# Mutating a nanobody against an IS200-like transposase domain

The target is a transposase IS200-like domain-containing protein from Eubacteriales: MPRKNRRESGTEVYHVIARGNNKEKIFEKNSDKIAFLNILKKRQADYLTEIYAYCVMSNHIHIMMKAKYDILPRFMQRINSTYAEYYNAKYDRTGHVFQGRYYSDCVESEEYYWCCLRYIHNNPVKINLAAHPFDYEFSSAAEYYAETAELIDEGSYNMLRTRFPNPEDFWGFHRLFEEKSFLDTVEDERLHNYERVRILVQKYMFEKQIEDIQIVLTVRKIRREFFVTCMQDTGLSERKIENILKTECKGVRPLHSIFVERT

The starting nanobody, numbered sequentially rather than by an antibody scheme, is: QVQLVESGGGLVQPGGSLRLSCAASGFTFRKAPFYWVRQAPGKGPEWLSHMLPGGGTTKYTDSVKGRFTISRDNAKNTLYLQMNSLKPDDTAVYYCVARETLYSLEYYWGQGTQVTVSS

This is the structural model for those sequences.
Amino acid sequence: MPRKNRRESGTEVYHVIARGNNKEKIFEKNSDKIAFLNILKKRQADYLTEIYAYCVMSNHIHIMMKAKYDILPRFMQRINSTYAEYYNAKYDRTGHVFQGRYYSDCVESEEYYWCCLRYIHNNPVKINLAAHPFDYEFSSAAEYYAETAELIDEGSYNMLRTRFPNPEDFWGFHRLFEEKSFLDTVEDERLHNYERVRILVQKYMFEKQIEDIQIVLTVRKIRREFFVTCMQDTGLSERKIENILKTECKGVRPLHSIFVERT
Amino acid sequence: QVQLVESGGGLVQPGGSLRLSCAASGFTFRKAPFYWVRQAPGKGPEWLSHMLPGGGTTKYTDSVKGRFTISRDNAKNTLYLQMNSLKPDDTAVYYCVARETLYSLEYYWGQGTQVTVSS
Repeated sequence: MPRKNRRESGTEVYHVIARGNNKEKIFEKNSDKIAFLNILKKRQADYLTEIYAYCVMSNHIHIMMKAKYDILPRFMQRINSTYAEYYNAKYDRTGHVFQGRYYSDCVESEEYYWCCLRYIHNNPVKINLAAHPFDYEFSSAAEYYAETAELIDEGSYNMLRTRFPNPEDFWGFHRLFEEKSFLDTVEDERLHNYERVRILVQKYMFEKQIEDIQIVLTVRKIRREFFVTCMQDTGLSERKIENILKTECKGVRPLHSIFVERT
Repeated sequence: QVQLVESGGGLVQPGGSLRLSCAASGFTFRKAPFYWVRQAPGKGPEWLSHMLPGGGTTKYTDSVKGRFTISRDNAKNTLYLQMNSLKPDDTAVYYCVARETLYSLEYYWGQGTQVTVSS
């Protein structure tokens, strides 16, 4: 990609995305997501940044944060490199974990701030990892709902109480249809599709006691059953699903439930 | 000192109901994610559901969806599992599991309570 200057936010607030290489899973276990959040918490203090929202998905992260323009690249470099060292050591790997440069966009109005927060929190819902954003363990939604400021900047709770005096309204706000376009929405949809297909096939393999994904791809009755269900659930074409299974789901194992990944 | 103490297990006929309780102490209950896990003889652990610090809607494993309901009472520092329409396949030791916070890596397990579904 050719270099381009990132725009400086007039509010110093940014929506930031970092992705794994080749759309690969960079958080293999729930403990890896927790490790990343602890790195984020430590580096927030070191760089005097303010975190307003976050979500850790298996192949990418979202952060909404305040930082000075010249600090943001240094902060992102530091958290990404610290996590890469952890990941490479744990899984006996070398090389880069994150795709090149992080992506950022400016958050320059209160309306956009709340819509961006909702968008970030709804990432797990889009791929059926949670029924409501408050049920996803690795996003700021759970922290806001618990009313404790650990990673989320304490001033954000004052903004919350002003904007949503009734907590049920904050819950309901997360159910509203999102009409705004956010940074890399097309790319996020692509990453969400990969994740959703992977979860569906792992769950299907568990339910049918299938250990080898090649059986889902090649055995006529099994393939037909899964692809019909997957197409109905995702809205993706058969060709797209097959491509995802062949490229992004190699060697995947049956998954009892989303809770089994953490062990 | 983290402590999780399950109760409410026992023998029940198919189609019956039980309510499991988990009394928690030694950490801030409101901040803790909780889980119900069961282990049947000769099988690996099955993580049934979670209850995150804020509460709200949850996802359940398909084997118990629609029959089991997880809930919490912050005033009593107690987690519950309401189990309805019990089947022989639900026979297992049921564990209350917690982490102290959303950032904690360590899982604490209760002693477990036996549930036996038999005619």

All structures and binding effects described here come from prediction, not measurement.

## Mutant 1

The mutations are Gly54→Tyr in CDR2, and Arg99→Gln and Leu102→Asn in CDR3. Gly54 grazes the target's Tyr145 and Ala146, Arg99 forms a salt bridge with Glu137 but lies near the like-charged Arg262, and Leu102 rests against Ala142.

The predicted effect on binding is strongly negative. No reliable pose emerges. Losing both a charge pair and a hydrophobic contact may be responsible.

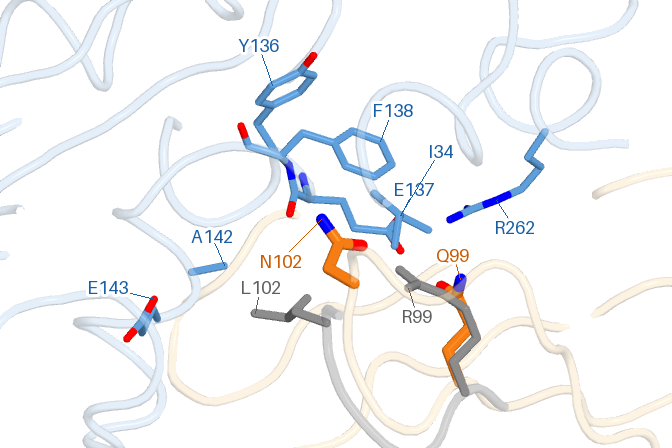
Leu102→Asn and Arg99→Gln overlaid on the earlier pose near target Glu137 and Ala142, with old side chains gray, new ones orange and target residues blue. In every panel, a dashed line is a polar contact in that particular model; the discussion ignores those that don't recur across predictions.

## Mutant 2

Tyr35→Asn in CDR1 joins Gly56→His in CDR2 and Arg99→Thr. Tyr35 hydrogen-bonds to the target's Glu137 and touches Arg262, Gly56 skims Asp135 and Tyr145, and Arg99 pairs with Glu137.

Predicted binding worsens, and the binder's placement is uncertain. Two partners of Glu137 disappear together, a plausible cause.

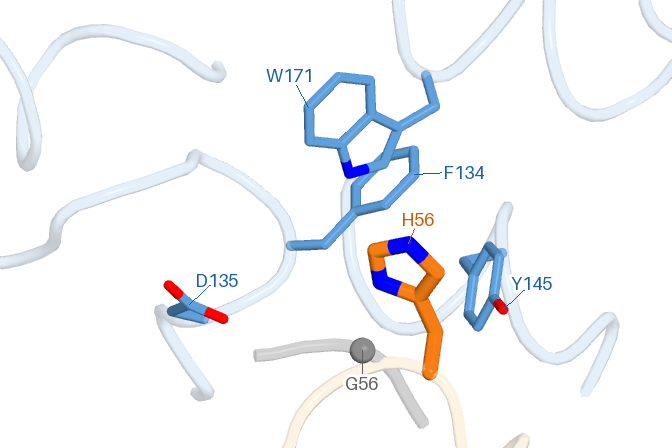
Gly56→His beside target Phe134, Asp135, Tyr145 and Trp171.

## Mutant 3

Gly55→Ser and Thr58→Val alter CDR2 residues that only brush the target's Tyr145 and Asp135, respectively. Leu105→Glu replaces a CDR3 side chain lying against the target's Ser31 and Ile34.

The modelled association seems to deteriorate sharply, leaving no dependable pose. A carboxylate should suit Ile34 poorly, though the other mutations may contribute.

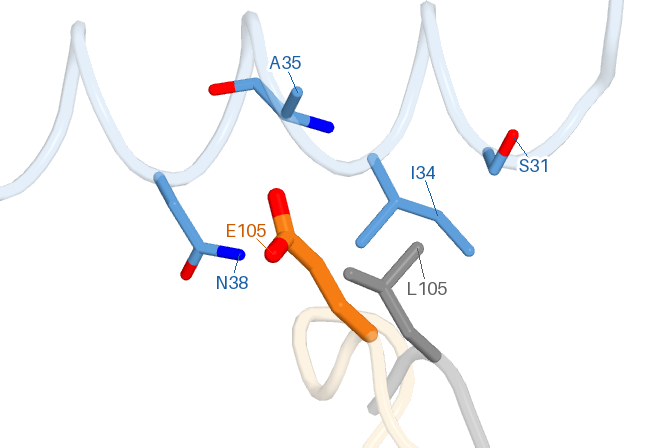
Leu105→Glu near target Ser31, Ile34 and Asn38.

## Mutant 4

This mutant combines Thr57→Phe in CDR2 with Arg99→Lys and Tyr107→Glu in CDR3. The backbone of Thr57 hydrogen-bonds to the target's Asp135, Arg99 pairs with Glu137, and Tyr107 hydrogen-bonds to Arg262.

The computed effect is strongly negative, with no trustworthy complex. Lysine keeps the charge but has less reach, and phenylalanine may crowd its site. Neither explanation is tested alone.

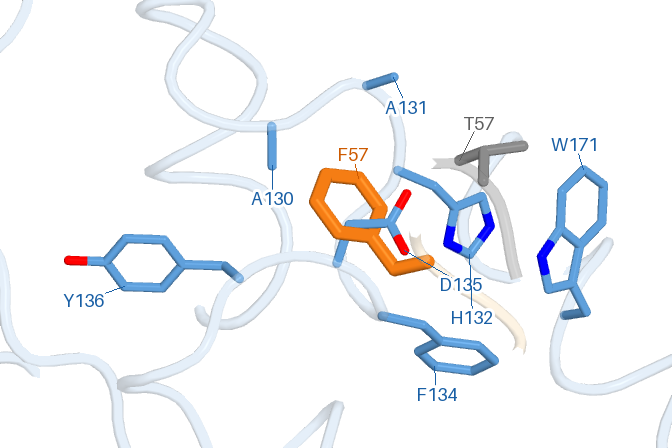
Thr57→Phe overlaid on the earlier pose near target Phe134, Asp135 and Trp171.

## Mutant 5

Thr57→Ile, at the backbone contact with target Asp135, accompanies Tyr103→Gly in CDR3. Tyr103 nestles against the target's Leu37, Glu150 and Leu151 and hydrogen-bonds to Tyr54 and Glu143, while its backbone bonds to Asn38.

Predicted binding worsens greatly, and no convincing pose remains. Glycine probably leaves this pocket empty and loosens the loop.

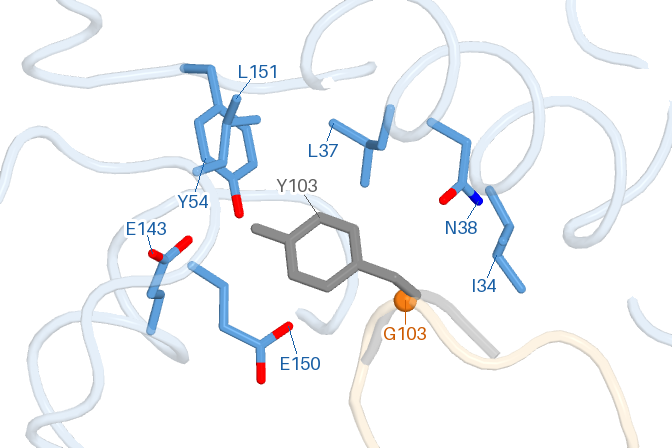
Tyr103→Gly overlaid on the earlier pose among target Leu37, Tyr54, Glu143 and Leu151.

## Mutant 6

Gly56→Tyr adds a ring where glycine skims the target's Asp135 and Tyr145. Tyr103→Phe removes the hydroxyl that bonds to the target's Tyr54 and Glu143.

The modelled association seems to improve, and this mutant becomes the incumbent. Tyr56 meets the target's Phe134 and Tyr145. Phe103 keeps the backbone bond and packs among Leu37, Asn38, Lys41, Tyr54, Glu150 and Leu151. Better packing may explain the gain, but neither mutation is isolated.

Elsewhere, the binder's Arg30, Pro53 and Thr101 gain contacts with target Ala146, Thr148 and Glu150, respectively. Its His50 loses a hydrogen bond to Asp135, and its Asp62 a salt bridge to Lys203.

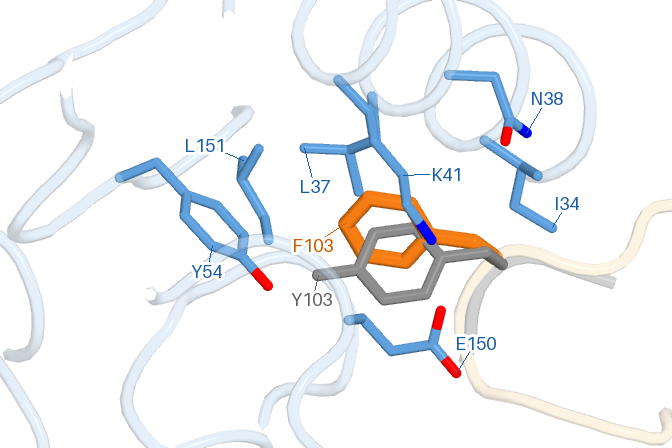
Tyr103→Phe among target Leu37, Asn38, Lys41, Tyr54 and Leu151.

## Mutant 7

Tyr56→Arg and Phe103→Asp replace the ring against target Phe134 and Tyr145 and the ring in the Leu37 pocket.

The predicted effect is strongly negative, and no pose can be trusted. Both sites probably prefer uncharged partners, and aspartate would also sit near the target's acidic Glu150.

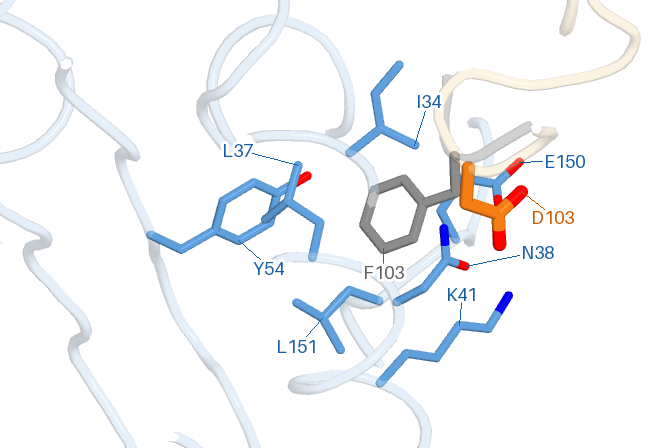
Phe103→Asp overlaid on the earlier pose near target Leu37, Glu150 and Leu151.

## Mutant 8

Thr57→Lys changes a residue now in faint contact with target Asp135. Phe103→Tyr returns the hydroxyl to the Leu37 pocket.

Computed binding worsens markedly, with no settled pose. The starting design accommodates Tyr103, so suspicion falls on Lys57, although tyrosine could fit this incumbent differently.

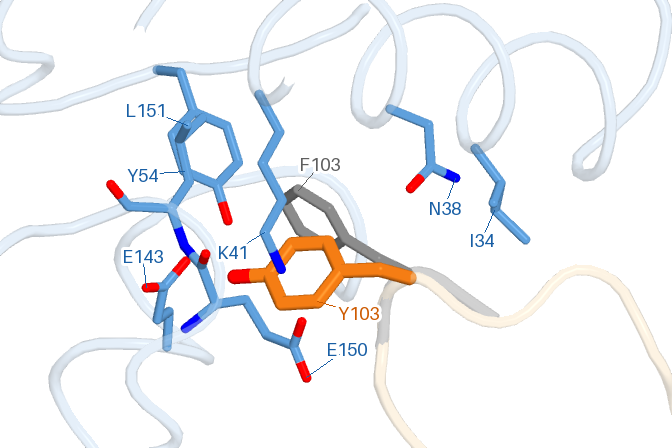
Phe103→Tyr overlaid on the earlier pose near target Tyr54, Glu143 and Glu150.

## Mutant 9

His50→Arg changes a single CDR2 residue that now only grazes the target's Asp135.

The predicted association seems to improve, giving a new incumbent. Arg50 forms a salt bridge with the target's Glu137. A longer, reliably positive side chain evidently suits this acidic patch.

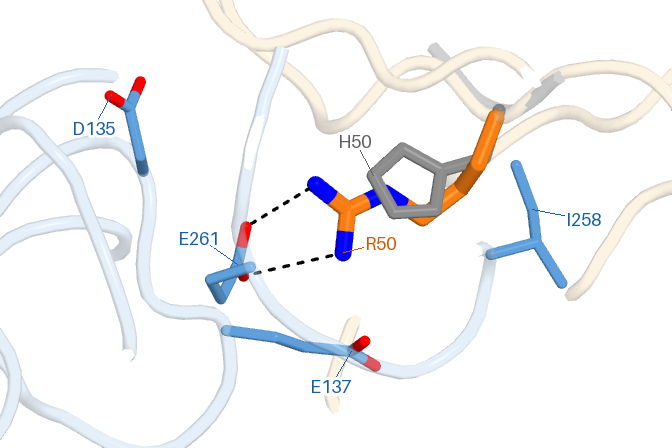
His50→Arg near target Asp135 and Glu137, with the old binder overlaid on the new pose.

## Mutant 10

The mutations are Arg30→Tyr in CDR1, Leu52→Gly in CDR2 and Ser104→His in CDR3. Arg30 hydrogen-bonds to the target backbone at Ala146 and Glu147, Leu52 lies against Asp135 and Glu137, and Ser104 brushes Ile34.

The modelled effect is strongly negative, and the complex is poorly defined. Lost hydrogen bonds, lost packing and added bulk could each contribute.

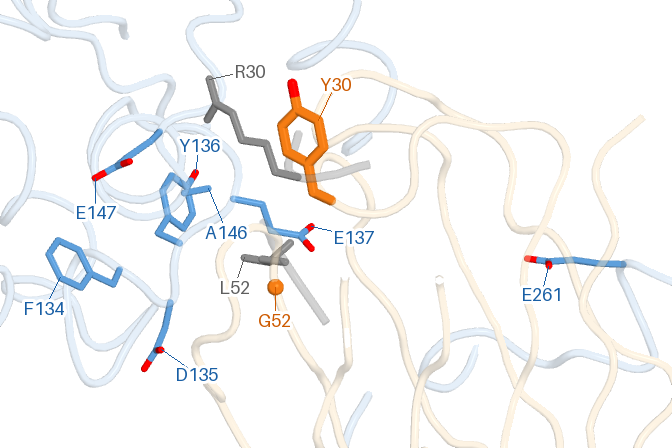
Leu52→Gly and Arg30→Tyr near target Asp135, Glu137, Ala146 and Glu147.

## Mutant 11

Tyr56→Gly removes the ring touching target Tyr145, while Thr57→Ile enlarges its neighbour, which rests on Phe134 and Asp135.

Predicted binding holds, and the incumbent stays. Gly56 makes no lasting contact, but Ile57 reaches the target's Asp135, Tyr145 and Trp171. Isoleucine may compensate for the missing ring by covering the same aromatic patch.

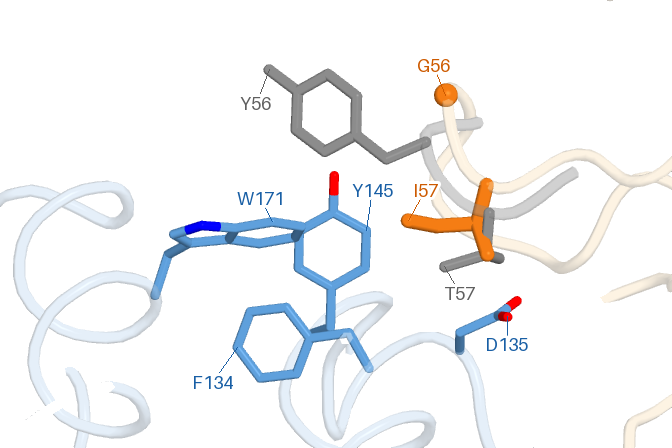
Thr57→Ile and Tyr56→Gly beside target Phe134, Tyr145 and Trp171.

## Mutant 12

Thr57→Ile, against target Phe134 and Asp135, now accompanies Phe103→Leu in the Leu37 pocket.

The computed association seems to hold, so neither mutation is kept. Ile57 adds contact with target Trp171. Leu103 retains the backbone bond but packs only against Asn38 and Glu150, and the binder's Thr101 loses its hydrogen bond to Glu150. Gains and losses may cancel. Tolerance of Ile57 also points to Gly103 as the likelier problem in mutant 5.

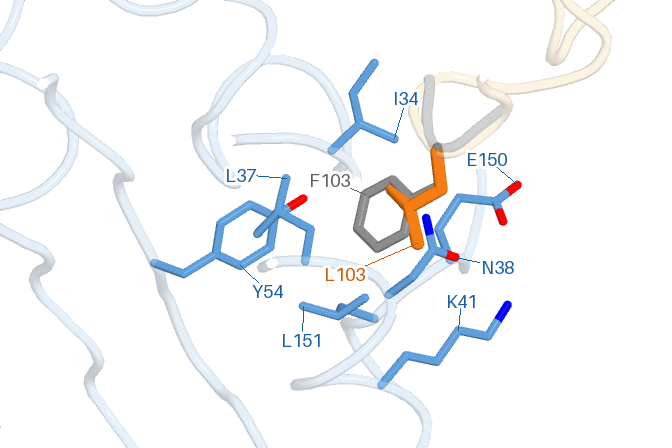
Phe103→Leu near target Leu37, Asn38 and Glu150.

## Mutant 13

Thr101→Ile changes one CDR3 residue that touches and hydrogen-bonds to the target's Glu150.

The predicted effect is negative. Ile101 still touches Glu150, and the binder's Leu102 gains packing and a backbone bond there. These apparently do not repay the cost of placing a nonpolar side chain beside a carboxylate.

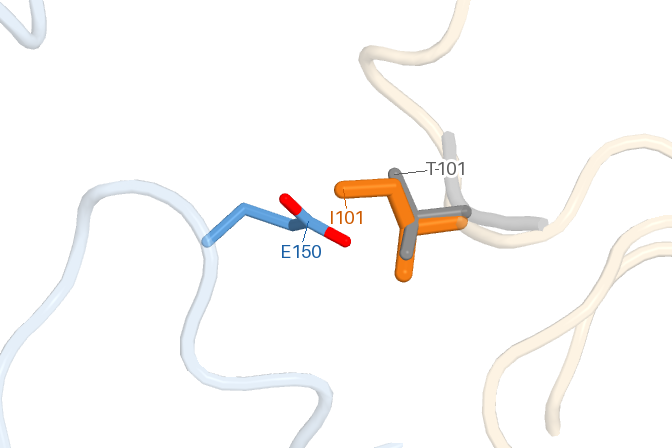
Thr101→Ile beside target Glu150.

## Mutant 14

Pro33→Val in CDR1 joins Phe103→Leu and Tyr107→Glu. Phe103 fills the target's Leu37 pocket, while neither Pro33 nor Tyr107 has a persistent target contact in the incumbent.

Modelled binding improves, and all three mutations carry forward. Val33 grazes target Glu137, Glu107 makes no stable contact, and Leu103 touches Leu37 and Glo150's side of the pocket while keeping its backbone bond to Asn38. The binder's Leu102 gains contact with Glu143, and Thr101 loses its bond to Glu150. These contacts do not readily explain the gain, and no single mutation can be credited.

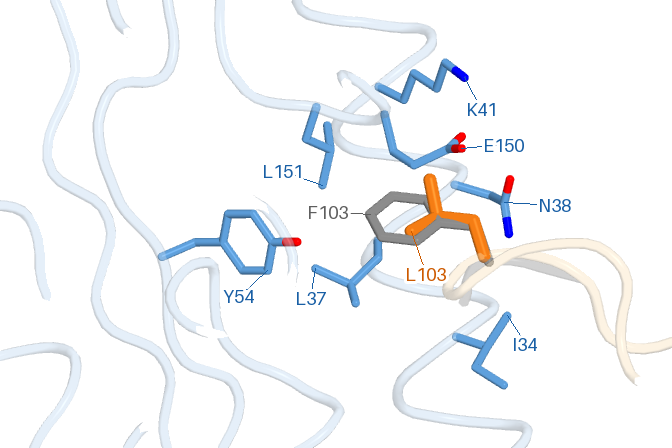
Phe103→Leu among target Leu37, Asn38, Glu150 and Leu151.

## Mutant 15

Arg50→Lys changes the residue now bonded to the target's Asp135 backbone and Glu137. Thr101→Arg changes the one resting against Glu150.

The predicted association seems to hold, and the incumbent stays. Lys50 keeps the salt bridge and touches target Phe259 but loses the bond to Asp135. Arg101 forms a salt bridge with Glu150, to which the backbone of binder Leu102 also bonds. These changes may offset one another.

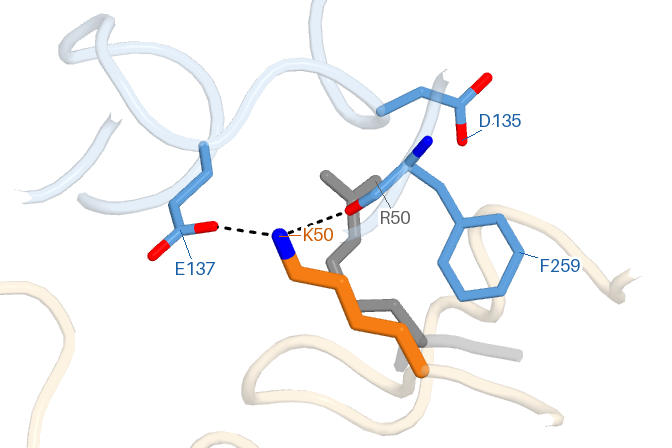
Arg50→Lys near target Asp135, Glu137 and Phe259.

## What the target asks of a binder

The best design is mutant 14, which carries Pro33→Val, His50→Arg, Gly56→Tyr, Tyr103→Leu and Tyr107→Glu: QVQLVESGGGLVQPGGSLRLSCAASGFTFRKAVFYWVRQAPGKGPEWLSRMLPGGYTTKYTDSVKGRFTISRDNAKNTLYLQMNSLKPDDTAVYYCVARETLLSLEEYWGQGTQVTVSS

Its interface is modelled with confidence, and its predicted binding is far better than that of the start.

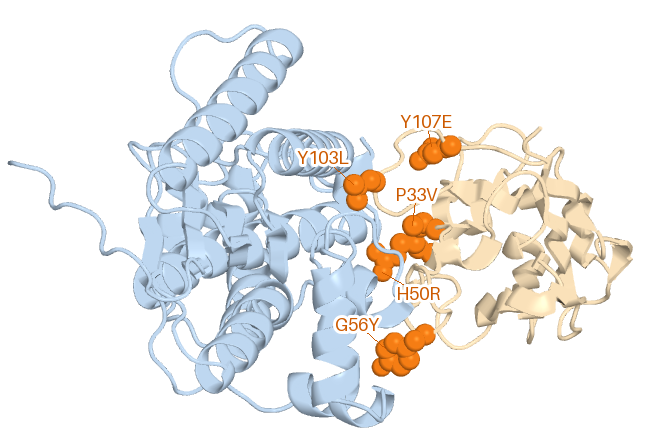
The final complex, with the target pale blue, the binder pale orange and side chains that differ from the start as orange spheres.

The predictions favor positive charge facing the target's Glu137, supplied by Arg50 and Arg99. Lysine appears workable at binder position 50, whereas every mutant that replaces Arg99 fares worse, always alongside other mutations. Beside target Glu150, position 101 seems to need a polar or positive side chain.

They also favor hydrophobic packing: phenylalanine or leucine at binder position 103 in the Leu37 pocket, and Tyr56 or Ile57 on the aromatic patch of Phe134, Tyr145 and Trp171. The binder's Leu52, Leu102 and Leu105 supply further packing, and its Arg30 and Lys31 bond to the target backbone at Ala146 and Thr148.

The clearest thing to avoid is isoleucine at binder position 101. On weaker evidence from combined mutations, the predictions also discourage charge at 56, 57, 103 or 105, and glycine at 52 or 103.